Mutating a minibinder against a glycine cleavage system H protein

The target was the glycine cleavage system H protein from Bdellovibrionales.

Target sequence: MSKSLVPDELYYSAHHEWALVDENLVTVGLTGYGLHQLGEVLYLDFPEEGKNVNREGFFLSIESTKMTHDMVSPVRGTIIEVNQALLENPGILNDDPFNQGWIVKIEMDDEKDLASLMRASAYRTLIGVRAERPEPAALEPVAAPKSLGAFADDDEDEDDMDEDDE

Starting binder sequence: SEREIRREMREIERAVFRKMRAQFFRKKEEIEERIARAKSERERRELVEEIEEAEKKFQHEAREVMKELRKIEKELLKELRQ

A model of the two together, with the target as the first chain:
Amino acid sequence: MSKSLVPDELYYSAHHEWALVDENLVTVGLTGYGLHQLGEVLYLDFPEEGKNVNREGFFLSIESTKMTHDMVSPVRGTIIEVNQALLENPGILNDDPFNQGWIVKIEMDDEKDLASLMRASAYRTLIGVRAERPEPAALEPVAAPKSLGAFADDDEDEDDMDEDDE
Amino acid sequence: SEREIRREMREIERAVFRKMRAQFFRKKEEIEERIARAKSERERRELVEEIEEAEKKFQHEAREVMKELRKIEKELLKELRQ
């Protein structure tokens, strides 16, 4: 289900943002859950490219059928790209939030800001999504789950949420 | 300048959209009051369908208006570049 999808490789905020991190490049969007709360997006008021943002600093307004939503940045940095396709067709955000629905790309100043973000397990707990799915037959993980040693330095024992949810 | 045109168009888009949404919310509230006073389940279902239709109409009209405002912006920017 698209609103319950929480890809494992992303970082997440309490504001229902996702962040894909590649070195200092941070691609930011809204989760399916967050977009479900907003309703159909009809307009985005993008910032100028080159704008500096602080962590938790406002940078974008989204207008939907239900409300105005003010986005804040998950990291401190510089907005280096906005998704121009959303100017022409904001509905892409609702249709494909994790791929074509990326919103901005930020060159992050300090990777320590990532410590304030959640990984998928904690975010699933925040939105009340449980790993109580039926046995998935067709879409097995490509890689076998690694042992708990895949976290190398930590054991996580907060909850038993899975990578996906149905 | 191009920046000024873009900024002004965004302000117009925001104002127009918020007005349309406020009109939809007023209509929805009026229908919800009628639902609260409905005397049969059939009447309630018909009124719920009216809210759904009004929401779809609002979504469609909002998209069309934003599309037209975007078209006007493109024409203004094209004229500026002449």

All structures here were modeled rather than measured, so every effect on binding is a prediction.

Round 1. Our calculations indicated that R70F was roughly neutral toward complex formation. The starting design had no reliable placement on the target, leaving no old contacts for comparison. In the variant, binder Phe70, in helix 2, lay against target Leu87 and Glu88. An aromatic ring can cover a leucine well, but this brought no evident gain, and the starting design remained the incumbent.

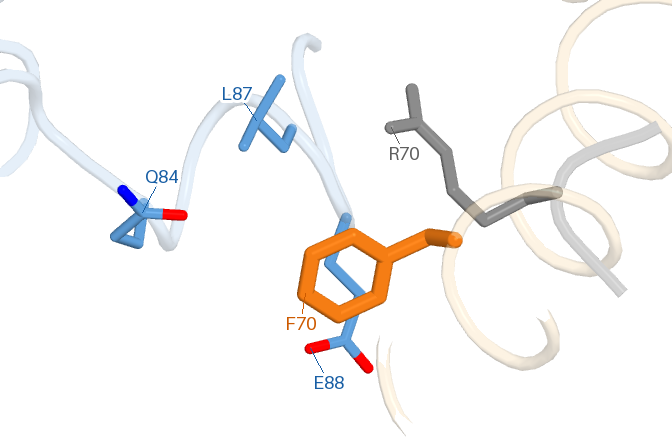
R70F beside target Gln84, Leu87 and Glu88, with the old side chain in gray, the new one in orange and target residues in blue. Here and below, any dashes link polar atoms that lie close in one sampled model; the description keeps to bonds found in a majority of the models.

Round 2. The F17L/E55K variant was built from the incumbent and was predicted to bind about equally well. Binder Leu17, in helix 1, rested on target Tyr43 and Glu63. Binder Lys55, in helix 2, formed a salt bridge with target Glu40 and touched Leu42. These contacts looked chemically reasonable and did not explain the lack of improvement. Neither mutation was kept.

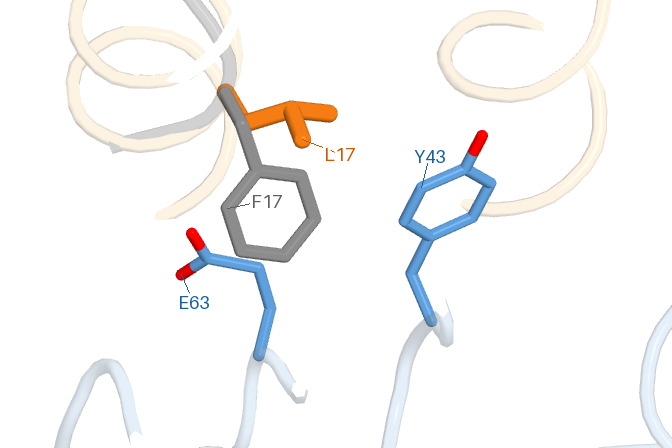
F17L with target Tyr43 and Glu63, the old binder laid onto the new pose.

Round 3. What R3H and Q59N did together was reduce predicted binding. They replaced an arginine in binder helix 1 with a shorter, mostly neutral histidine and trimmed an amide side chain in helix 2 by one carbon. Neither incumbent nor variant docked convincingly, so contacts offered no explanation. Both mutations were dropped.

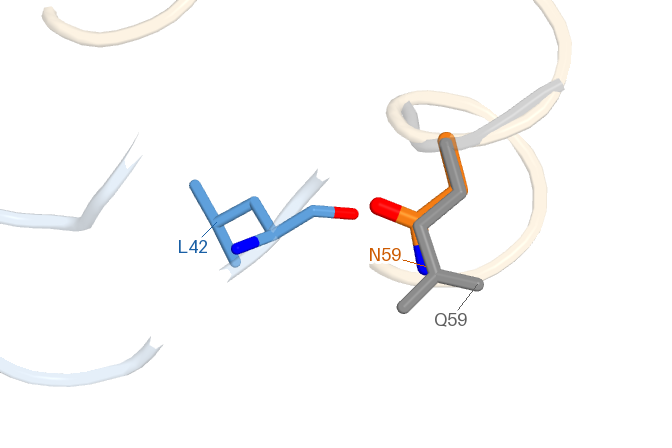
Q59N near target Leu42, the old binder laid onto the new pose.

Round 4. The mutation modeled next was A62D, and it appeared to impair binding. Again the models settled on no dependable arrangement. A carboxylate in place of a methyl group in binder helix 2 could have been costly to bury, or unwelcome near this acidic target, though no contacts confirmed either idea. Binder Ala62 stayed.

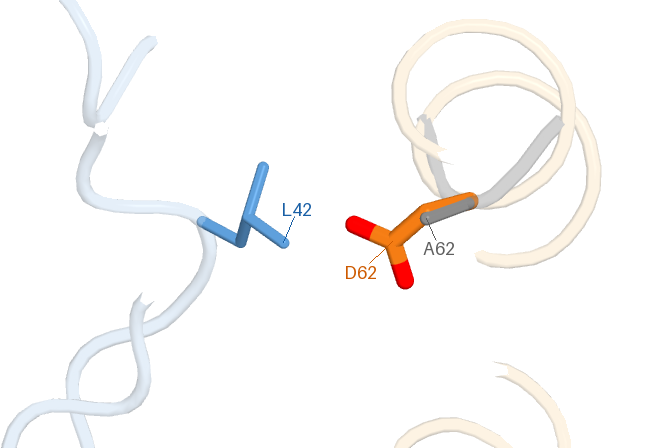
A62D near target Leu42, the old binder laid onto the new pose.

Round 5. Relative to the incumbent, F17Q with A62W made the predicted interaction weaker. The pair made binder position 17 polar and position 62 very bulky, and the placement remained uncertain. Either change could have disturbed a nonpolar contact surface, but their effects could not be separated. Both were discarded.

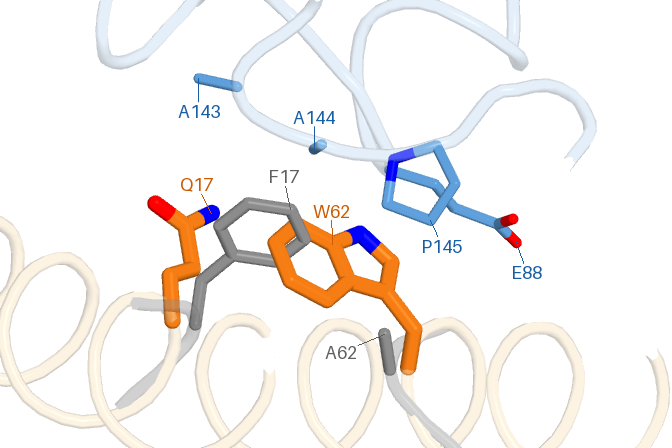
F17Q and A62W with target Glu88, Ala143, Ala144 and Pro145, the old binder laid onto the new pose.

Round 6. Our calculations indicated that F58V favored complex formation. Where the incumbent had lacked a defined binding mode, the variant had one, with Val58 of binder helix 2 against target Leu42. The smaller side chain was still hydrophobic and may have let the helices settle around that leucine more easily than the phenyl ring had. This variant became the incumbent.

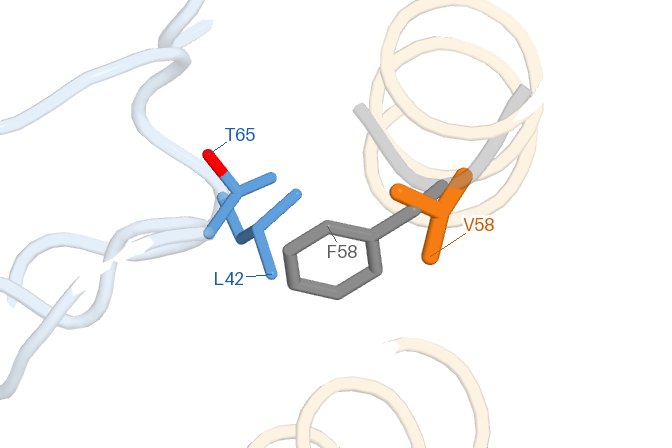
F58V with target Leu42 and Thr65, the old binder laid onto the new pose.

Round 7. The K39R/E43K variant, built from the incumbent, was predicted to be the stronger binder. Binder position 39 lay in the loop between the helices and position 43 in helix 2. Neither touched the target consistently before or after, so direct contacts did not account for the gain. The pair made the binder more positive, which may have suited the negatively charged target at long range. Both mutations were carried forward.

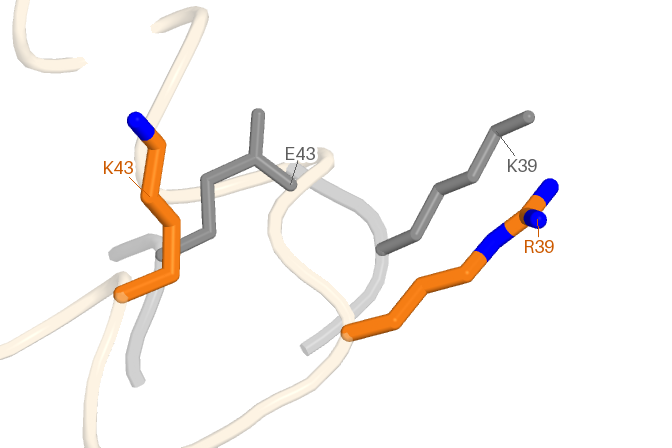
K39R and E43K, with no target residue close enough to be drawn.

Round 8. What R21H and R70Y did was sharply reduce predicted binding. In the incumbent, Arg21 of binder helix 1 formed a salt bridge with target Glu63 and hydrogen bonds to Thr68 and the backbone of Ser64 and Met67, while lying along Thr65, Lys66 and Met67. Binder Arg70 had no persistent partner. The variant could no longer be placed reliably. Histidine lacks arginine's reach and dependable charge, making R21H the likelier cause, although it was not tested alone. The pair was rejected.

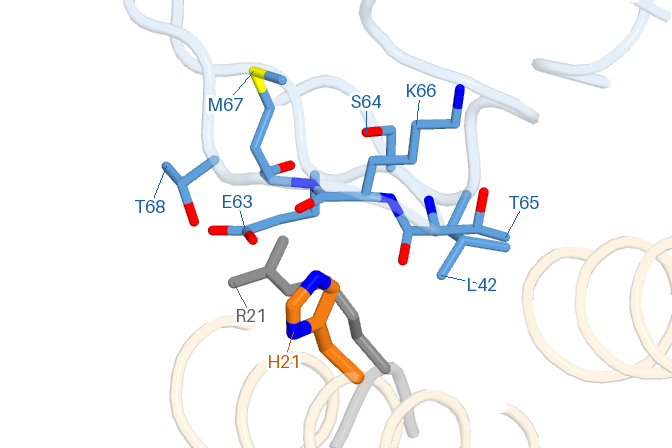
R21H with target Leu42 and Glu63 through Thr68, the variant laid onto the earlier design's pose.

Round 9. We modeled R21Y with F25Y, and the combination appeared to impair binding severely. Binder Phe25, a turn beyond Arg21 in helix 1, had only grazed target Thr65, whereas Arg21 had held the polar network around target Glu63. The binding mode again became uncertain. Tyrosine has length but cannot supply a guanidinium group's charge or spread of hydrogen bond donors. Together with round 8, this suggested a need for arginine, though both tests included a second mutation. The incumbent stood.

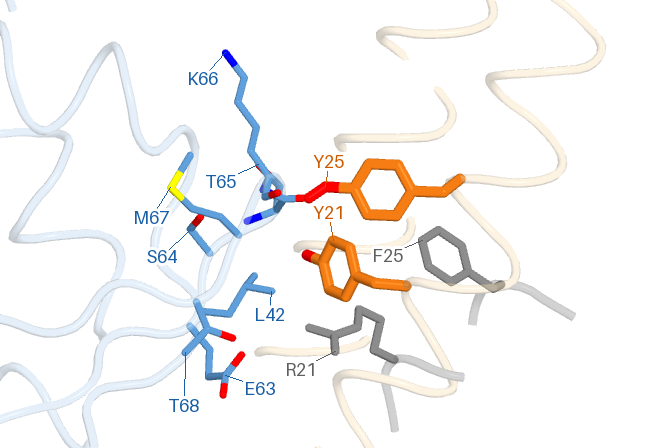
R21Y and F25Y with target Leu42 and Glu63 through Thr68.

Round 10. Relative to the incumbent, R10K made the predicted interaction stronger. Arg10, in binder helix 1, had merely brushed target Tyr43 and Asp45. Lys10 formed a salt bridge with Asp45 and a hydrogen bond to the backbone of target Phe46. Since the charge was unchanged, the compact ammonium group probably fitted this site better. The mutation was kept.

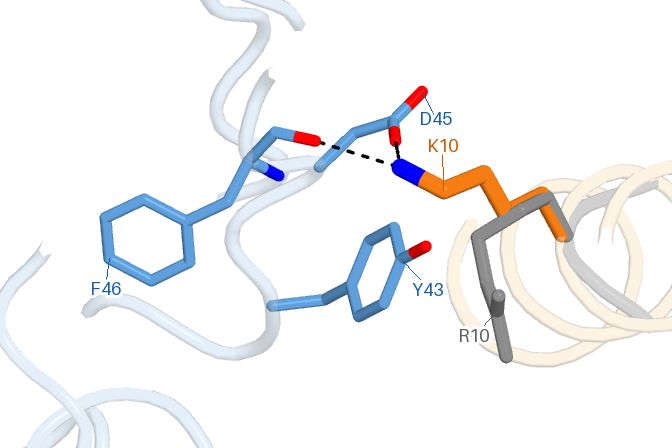
R10K with target Tyr43, Asp45 and Phe46, the old binder laid onto the new pose.

Round 11. Our calculations indicated that R34L with M66Q strongly disfavored complex formation. Arg34, in binder helix 1, had paired with Asp165 in the target's acidic tail, and Met66, in helix 2, had leaned on target Tyr43. The variant had no trustworthy docking arrangement. Removing a positive charge and placing a polar amide by an aromatic ring were both plausible costs, and neither was isolated. Both mutations were dropped.

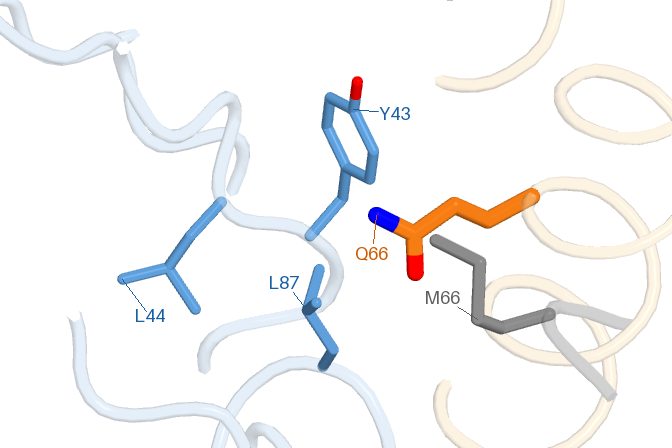
M66Q with target Tyr43, Leu44 and Leu87.

Round 12. The F17V variant was built from the incumbent and was predicted to be by far the stronger binder. Binder Phe17 had contacted target Tyr43 and Glu63, and Val17 kept these partners while adding Leu42. Elsewhere, binder Arg14 came against target Tyr43, and binder Arg63 and Arg70 gained hydrogen bonds to the backbone of target Glu88 and Leu87, respectively. Removing the large ring probably let both helices seat more closely. Leucine had shown no such benefit in round 2, but it was larger than valine and had been paired with another mutation in an earlier design. F17V joined the incumbent.

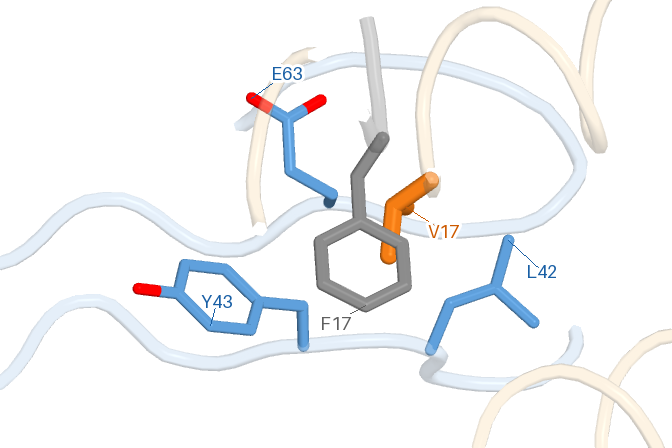
F17V with target Leu42, Tyr43 and Glu63.

Round 13. What A62V did was greatly reduce predicted binding. Binder Val62 touched target Leu42, as Ala62 had, but the binder shifted. Its Arg14 lost contact with target Tyr43, and its Gln59 lost hydrogen bonds to target Glu40 and Asn94. The extra methyl groups seemed to act as a wedge. Limited room would also fit the earlier results with aspartate and tryptophan, the latter in a double mutant. Alanine was retained.

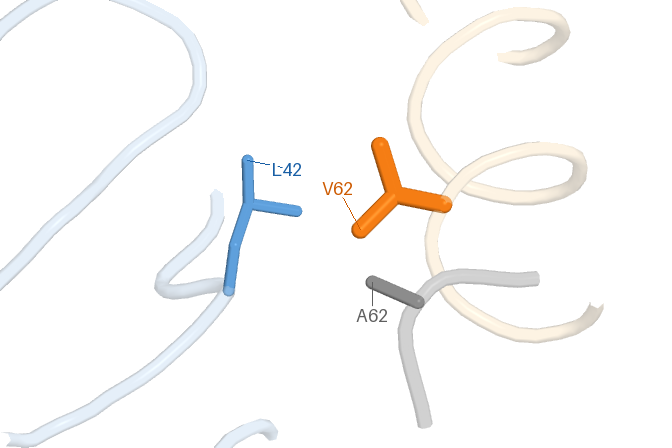
A62V with target Leu42.

Round 14. F25L and M66L were modeled together and appeared to enhance binding. Binder Phe25 had by then lain against target Thr65 and Lys66, while Leu25 only skimmed Thr65. Binder Leu66 preserved methionine's contact with target Tyr43. The contacts alone did not explain the gain. Leucine suits helices and might have offered the tyrosine a less flexible nonpolar partner, but neither mutation could be credited separately. Both were carried forward.

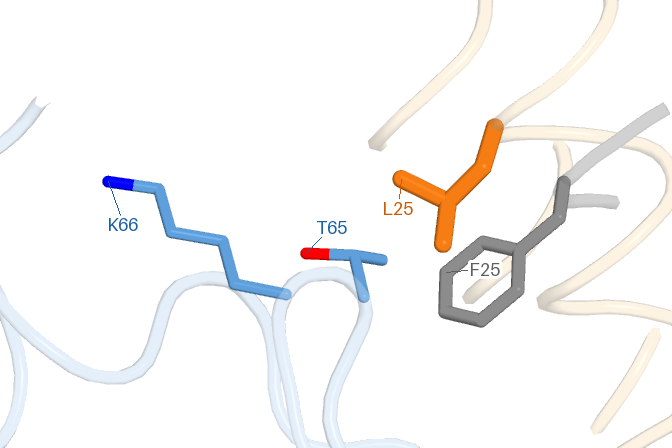
F25L with target Thr65 and Lys66.

Round 15. Relative to the incumbent, R6K left the predicted interaction about the same. Neither arginine nor lysine at this position in binder helix 1 made lasting contact with the target. An exchange that preserved charge away from the interface presumably had little to alter, and it was not kept.

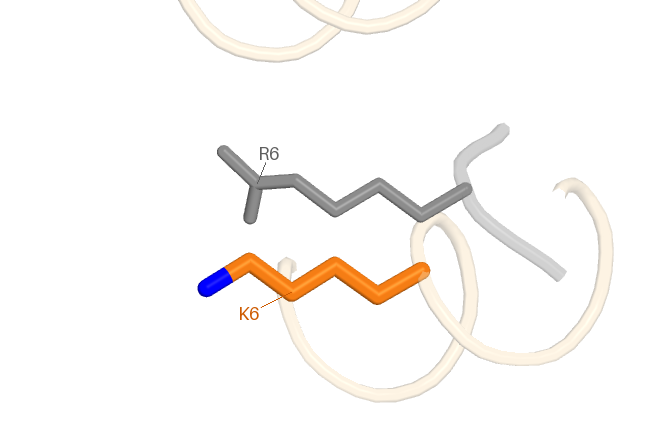
R6K, with no target residue close enough to be drawn.

The best design overall came from round 14 and carried R10K, F17V, F25L, K39R, E43K, F58V and M66L. Its predicted binding was far better than that of the starting design, and its interface was modeled with confidence.

Final binder sequence: SEREIRREMKEIERAVVRKMRAQFLRKKEEIEERIARARSERKRRELVEEIEEAEKKVQHEAREVLKELRKIEKELLKELRQ

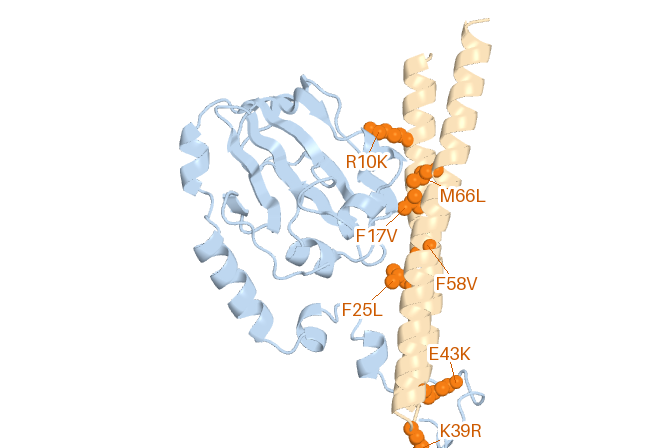
The whole final complex, with the target in pale blue, the binder in pale orange and side chains that differ from the start as orange spheres.

The predictions favored modest nonpolar side chains over target Leu42 and Tyr43. Binder Val17 met both, Ala62 sat on Leu42, and Leu66 on Tyr43. Valine was also preferred to phenylalanine at binder position 58, although it was not among the final contacts.

Around this center, the models favored positive and hydrogen-bonding side chains. Binder Lys10 and Arg14 paired with target Asp45, while binder Arg14, Arg18 and Arg21 engaged target Glu63, with Arg21 also bonding to the neighboring loop. Binder Glu13 hydrogen bonded to target Tyr43, and binder Phe24 covered target Thr65. From helix 2, Lys56 paired with target Glu40, Gln59 bonded to target Glu40, Val41 and Asn94, and Arg63 and Arg70 reached the backbone of target Glu88 and Leu87. Binder Glu55 bonded to target Thr65 but remained close to the like charge of Glu40. Several of these residues were never varied, so their roles were inferred from the structure alone.

The predictions argued against phenylalanine at binder positions 17 and 58 and against enlarging Ala62. On the less direct evidence of paired mutations, they also discouraged replacing Arg21, shortening Gln59, removing the charge at position 34, or making positions 17 and 66 polar.